The target is an RNA-binding protein from the Terrabacteria group, possibly a single domain of it.

Target sequence: MINFKLETEYIELNKLLKVTQICSSGGIANHLITDKLVRVDGEIETRKRCKIRSGQRVTYKNKSILVE

Starting minibinder: GLTEEDRRFLARPPRFQANAFRMAGRALRRARRGEVSVREAEERVENAQIVVEHFPREAERFRRILERLERELERLRRSR

This is the structural model for those sequences.
Amino acid sequence: MINFKLETEYIELNKLLKVTQICSSGGIANHLITDKLVRVDGEIETRKRCKIRSGQRVTYKNKSILVE
Amino acid sequence: GLTEEDRRFLARPPRFQANAFRMAGRALRRARRGEVSVREAEERVENAQIVVEHFPREAERFRRILERLERELERLRRSR
Repeated sequence: MINFKLETEYIELNKLLKVTQICSSGGIANHLITDKLVRVDGEIETRKRCKIRSGQRVTYKNKSILVE
Repeated sequence: GLTEEDRRFLARPPRFQANAFRMAGRALRRARRGEVSVREAEERVENAQIVVEHFPREAERFRRILERLERELERLRRSR
């Protein structure tokens, strides 16, 4: 479990995956998202710049990010 | 790369924010020596940019460090 403490209104999904180091590049993050491999609050999310806000959970494989 | 002042400042924040800057400095040094690609250095500097964008409480100091790293990256791009 990664806890990401958000100090802004939101962070884009692709940037979240990159800055938490789940992905090594923005291109990889975009690819995982559009390939239906990333879930937001349990649902597949394909919008690479989807806005993620405090209280949401992002999952990829066995990795989970709680955005606080 | 990172100055000694930068390293002292980065010792204060939560580890993942500081890691973004440390990794960017390392990638720039390695790319300058030809050990990794300029693209790798670009990706690491981009993570530091994300930190500056999303942690406004410490943004003034993070931004100064980022500006130095961005200048180093630009010099590296021109020297290719």

All structures and outcomes here are computed rather than measured, with the effect of each change inferred from a model's assessment of the interface.

The first variant changes the binder by H54L and F55N, and the result is a large predicted loss. In the starting design, H54 on helix 3 rests against target T8 and I11, while F55, in the following loop, lies against target F4 and E7. With both rings replaced, the model cannot place the binder reliably. Lost packing is a plausible cause, though neither change is isolated.

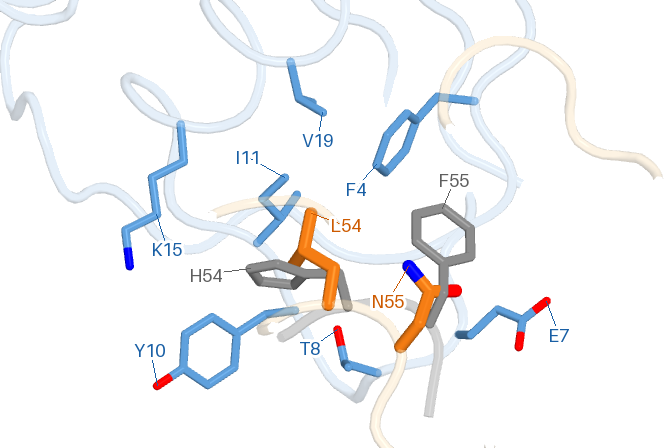
H54L and F55N near target F4, E7, T8 and I11, with old side chains in gray, new ones in orange and target residues in blue. Dashes in these pictures mark polar contacts in a single prediction; the text follows the consensus of the predictions, so the two can differ.

E43Y with E53Q, both on helix 3, is predicted to destabilize the complex severely. Binder E43 forms a salt bridge and a backbone hydrogen bond with target K18 and also touches S25, while binder E53 pairs with target K15. The variant has no dependable binding mode, perhaps because both lysines lose an acidic partner at once.

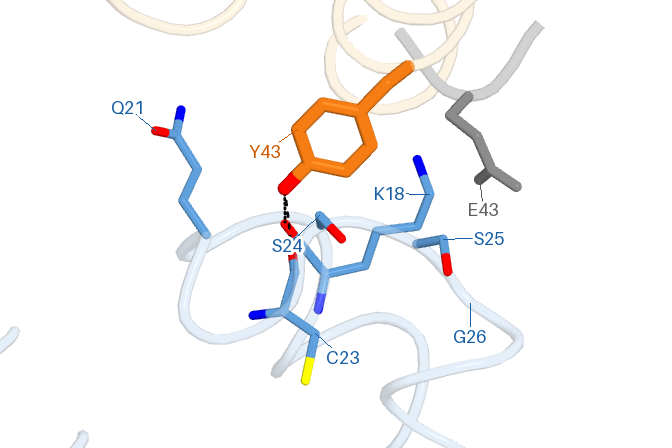
E43Y with target K18, Q21, S24 and S25.

Pairing N19R on helix 2 with I50N on helix 3 underperforms badly in silico. Binder N19 only grazes target Q21, but I50 sits against target K15 and V19. The model finds no convincing arrangement for this variant. A polar amide is probably a poor substitute for isoleucine beside a valine and the aliphatic stem of a lysine, although the new arginine may contribute.

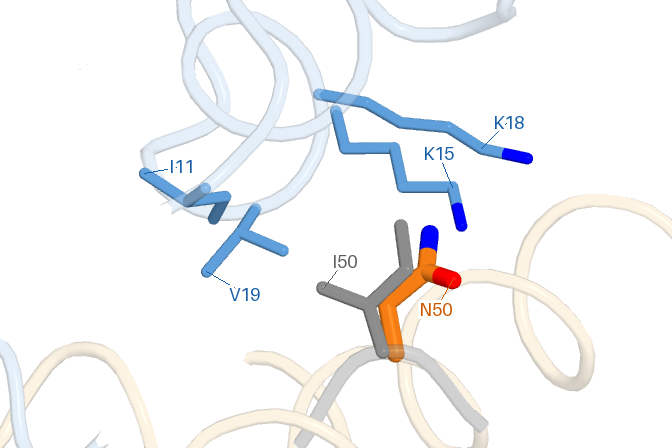
I50N among target I11, K15, K18 and V19.

G25A, alone on helix 2, gives a predicted gain. Neither glycine nor alanine holds a contact with the target here, so the effect is presumably indirect: alanine favors a helix more than glycine does and may steady the fold. Elsewhere, binder I50 reaches target K18, and binder P56 and R57 gain contacts with target E7. Binder R44 gives up its hydrogen bond to target S24 but also leaves the like charge of K18. This variant becomes the incumbent.

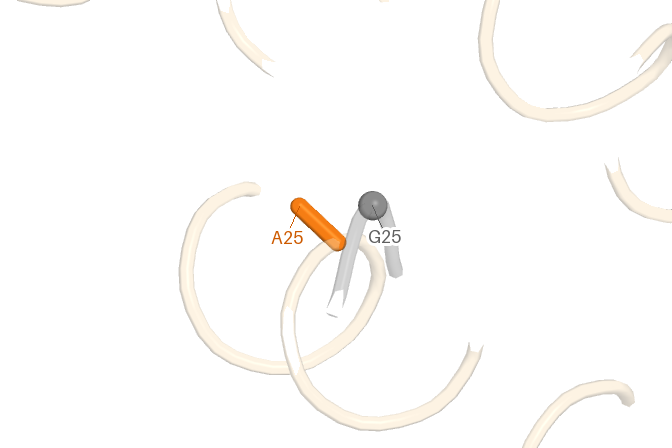
G25A, with no target residue close enough to be drawn.

With N47D on helix 3, the binder is less likely to bind than the incumbent, by the model. Asparagine leans against target K18, and aspartate turns that into a salt bridge. Meanwhile, binder R44 returns to target S24 and the positive charge of K18, and binder P56 loses target E7. One reading is that another acid adds too little around this lysine to repay the cost of shedding its water.

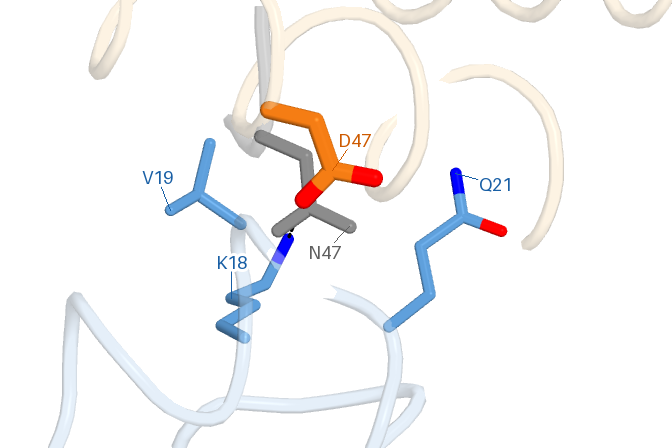
N47D beside target K18, V19 and Q21.

Combining N47D with the loop change F55H also underperforms the incumbent in silico. Binder D47 again pairs with target K18. H55 hydrogen bonds to target E7 but lacks the contact that phenylalanine has with target F4, and binder R44 and R57 sit near target K18 and K5, respectively. The new polar bonds thus come with like-charge pairings that may offset them.

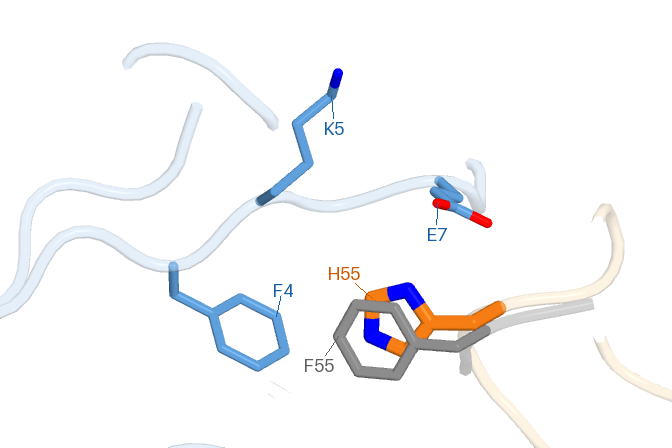
F55H alongside target F4, K5 and E7.

I50K on its own is predicted to be very harmful. The incumbent's isoleucine nestles among target K15, K18 and V19, and with lysine there the model cannot settle on a complex. The likely explanation is that a positive charge between two target lysines is repelled, whereas a branched hydrocarbon can lie along their nonpolar stems.

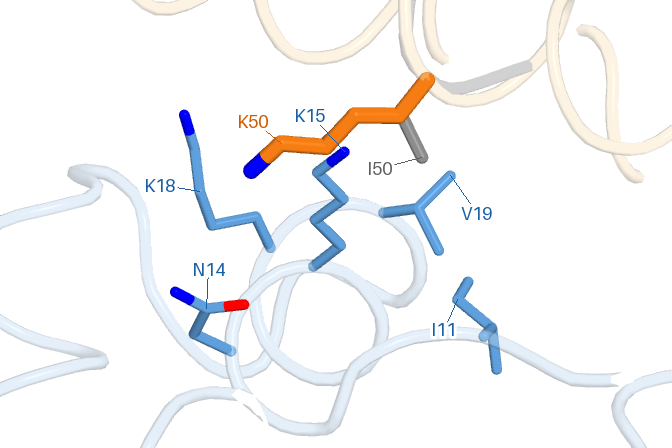
I50K laid onto the earlier design's pose, near target K15, K18 and V19.

Next come P13M, in the loop before helix 2, and F16T, on that helix, which together bring a large predicted gain. Position 13 has no lasting target contact either way. Binder F16 touches target F4, and the smaller threonine keeps that contact while adding target T20. Binder P14 now meets target K5, and binder Q17 hydrogen bonds to the K5 backbone, though the I50 contact with target K18 and the R57 hydrogen bond to target E7 disappear. Removing the bulky ring may let helix 2 settle against the target's strand, but the credit belongs to the pair. Both join G25A in the new incumbent.

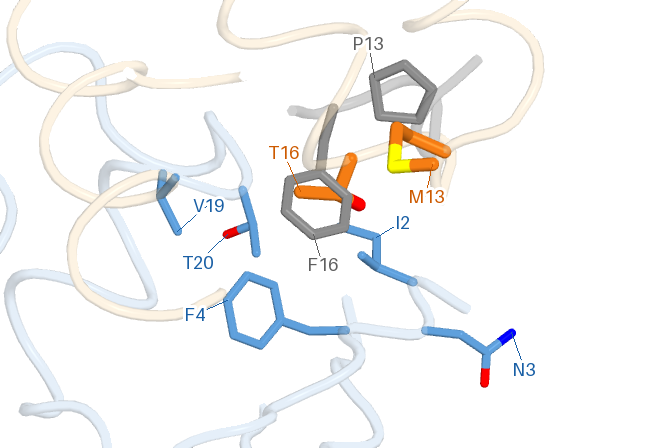
F16T and P13M, with target I2, N3, F4, V19 and T20.

I50L, V51L and H54Y, all on helix 3, are predicted to destabilize the complex strongly. Each new side chain actually touches more of the target: L50 adds K18, L51 reaches F4 and V19, and Y54 adds K15. However, binder E43 loses its salt bridge and hydrogen bond to target K18, along with its contact with S25. The reshaped face may lever the helix away from that anchor, so more packing need not mean a better fit.

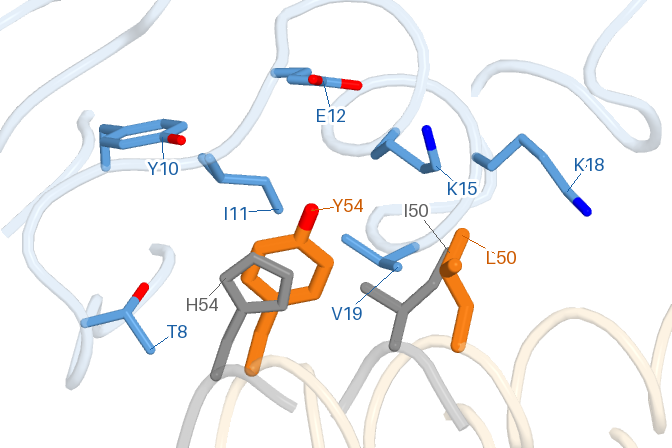
H54Y and I50L facing target I11, K15, K18 and V19.

The single change P56V makes the design far less likely to bind, by the model. This proline sits in the loop after helix 3, against target E7 and T8, and the valine version cannot be placed with confidence. Since valine is similarly small and nonpolar, what matters may be the way proline restricts the backbone and shapes the turn.

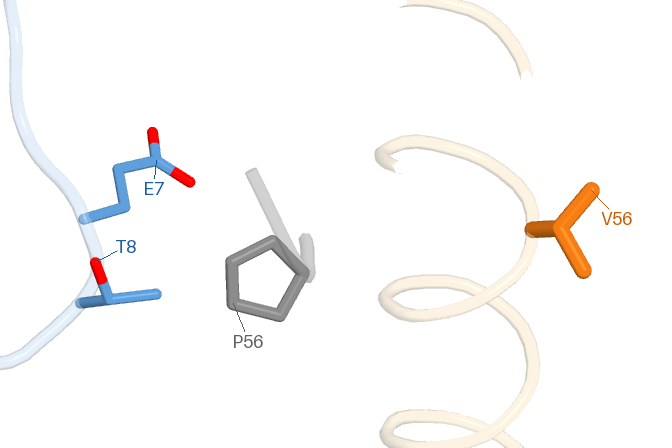
P56V laid onto the earlier design's pose, next to target E7 and T8.

A variant carrying E43W, E46N and I50F shows a large predicted loss. In the incumbent, both glutamates form salt bridges with target K18, and I50 covers target K15 and V19. No reliable complex emerges to inspect. Removing both charges and crowding helix 3 with aromatic rings could each be responsible.

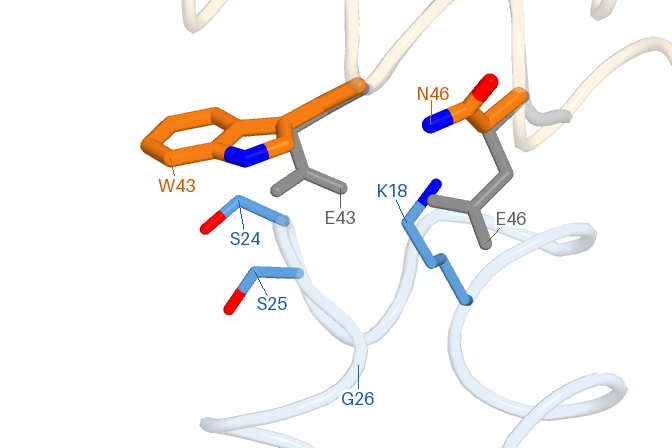
E43W and E46N laid onto the earlier design's pose, by target K18, S24, S25 and G26.

Q17W and M23Q on helix 2, together with E53N on helix 3, underperform by a wide margin in silico. Binder W17 keeps the hydrogen bond to the target K5 backbone and adds packing against F4 and K5. Positions 23 and 53 only brush the target before and after, and binder R57 loses its contact with target E7. These modest differences do not explain so large a drop.

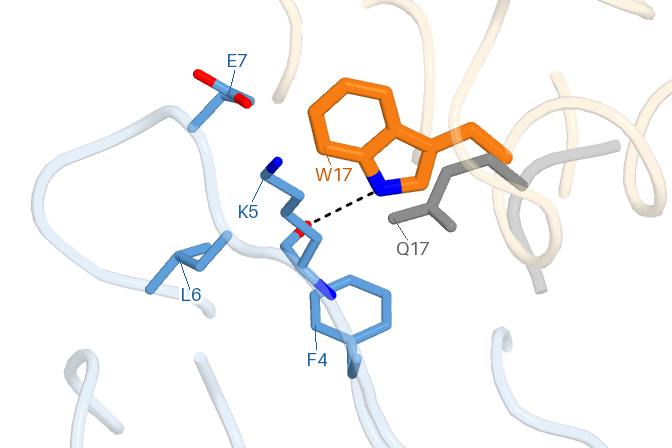
Q17W along target F4, K5, L6 and E7.

Putting I50Y together with E53N is predicted to be very harmful. Binder E53 has only a glancing contact with target T8 and K15 in the incumbent, whereas I50 is seated on K15 and V19. The variant's placement is uncertain. Tyrosine may be too large for the isoleucine's spot, but E53N cannot be cleared, as it also appears in the preceding loss.

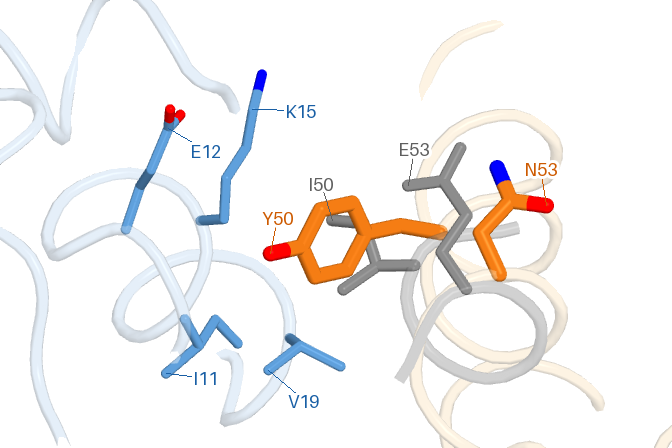
I50Y and E53N with target I11, E12, K15 and V19.

M23S on helix 2, with F55Y and R57K in the loop after helix 3, outperforms the incumbent in silico. Where methionine only skims target Q21, serine makes a hydrogen bond to it. Binder Y55 stays against target E7 without phenylalanine's contact to K5, and K57 touches E7 more lightly than arginine does. The new hydrogen bond is an appealing explanation, since a short hydroxyl suits a glutamine amide, but it is not tested alone. All three changes carry forward.

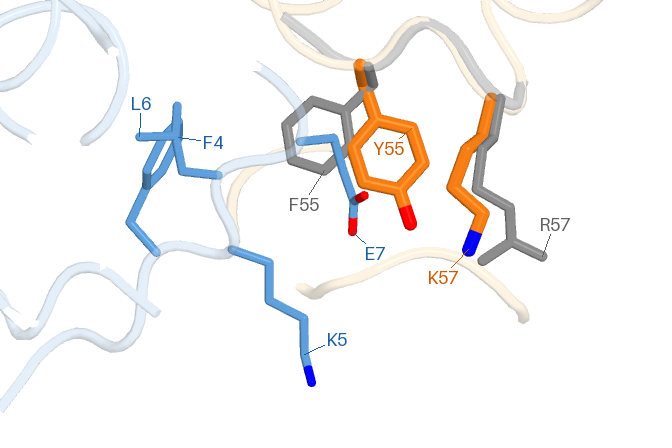
F55Y and R57K near target F4, K5, L6 and E7.

For N47S with E58H, the outcome is a large predicted loss. In this incumbent, binder N47 hydrogen bonds to both the backbone and side chain of target K18 and fits against K18 and V19. Serine retains only the backbone bond, and binder E43 loses its own hydrogen bond to K18. Loop position 58 has no persistent target contact in either form, so the thinner network around K18 is the more visible suspect.

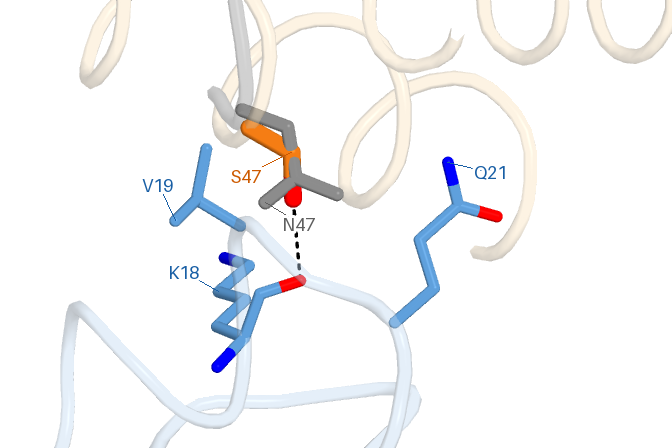
N47S with target K18, V19 and Q21.

P14W, E46W and K57N together leave the design much less likely to bind, by the model. They replace a loop proline resting on target K5, a glutamate paired with target K18, and a lysine at the fringe of target E7. The model offers no trustworthy arrangement, so the effects of added bulk, altered loop shape and the missing salt bridge cannot be separated.

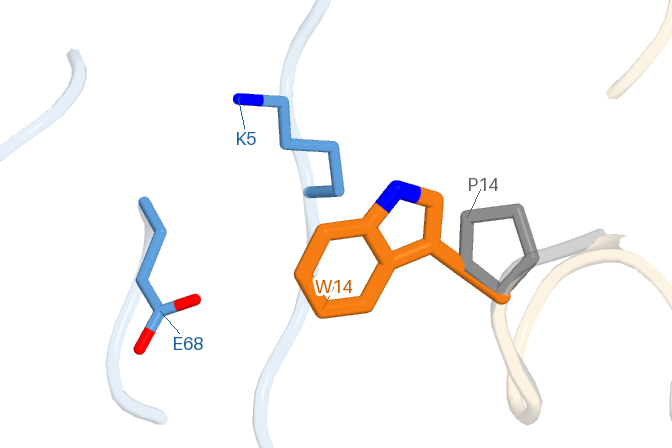
P14W beside target K5 and E68.

T16M plus N47V is predicted to destabilize the complex greatly. Methionine adds contact with target V19 but loses threonine's hydrogen bond to the target N3 backbone. Valine keeps only V19, giving up asparagine's bonds to target K18. Binder P14 and Q17 also lose their contacts with target K5, and binder S23 its bond to target Q21. New interactions, including a salt bridge from binder E53 to target K15, apparently cannot make up for these losses.

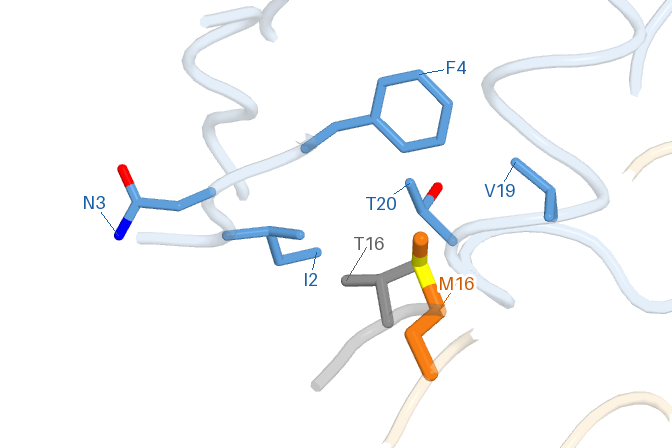
T16M among target N3, F4, V19 and T20.

Changing helix 3 by E43S, E46Q and H54I produces a large predicted loss. The incumbent's glutamates both pair with target K18, and its histidine lies against target T8 and I11. Without them, the binder has no well-defined position. Serine and glutamine can hydrogen bond but cannot supply a negative charge, which may matter here, as may the loss of the histidine ring.

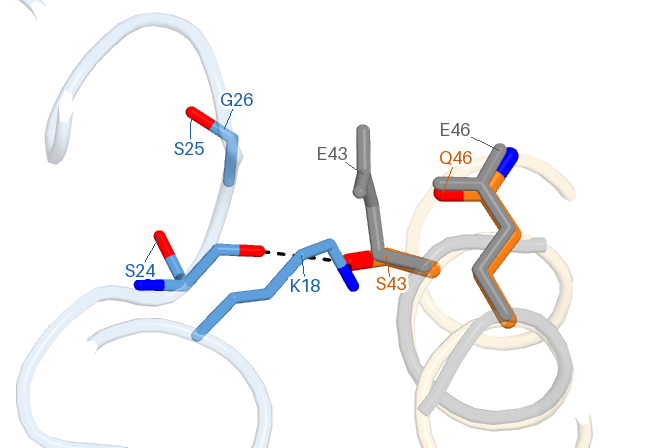
E43S and E46Q with target K18, S24, S25 and G26.

The best design overall carries P13M, F16T, M23S, G25A, F55Y and R57K. It far outperforms the starting binder in silico, and its interface is predicted with confidence.

Final sequence: GLTEEDRRFLARMPRTQANAFRSAARALRRARRGEVSVREAEERVENAQIVVEHYPKEAERFRRILERLERELERLRRSR

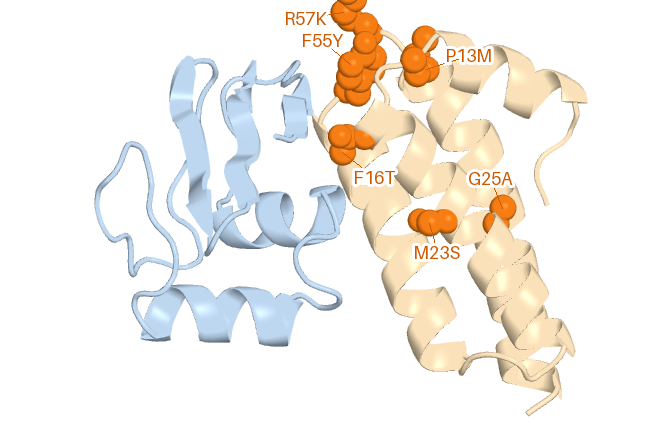
The whole final complex, with the target in pale blue, the binder in pale orange and side chains that differ from the start as orange spheres.

The predictions favor a binder that surrounds target K18 from helix 3, with glutamates at 43 and 46 for salt bridges and a neutral asparagine at 47 for hydrogen bonds. Beside them, position 50 is best served by isoleucine against target K15 and V19. Every variant replacing it fares far worse, although only lysine is tested alone. Further along, the favored binder keeps H54 against target T8 and I11, phenylalanine or tyrosine at 55 against target E7, and proline at 56 against E7 and T8.

Around helix 2, the model prefers compact or polar side chains: P14 against target K5, T16 and Q17 bonding to the backbone of target N3 and K5, and S23 bonding to target Q21. Those preferences come from combined changes, whereas alanine at 25 helps on its own without a lasting target contact. The predictions argue against stripping the acids around target K18, adding another at binder position 47, putting charge or bulk at 50, replacing P56, or trading well-placed hydrogen bonds for extra hydrophobic contact.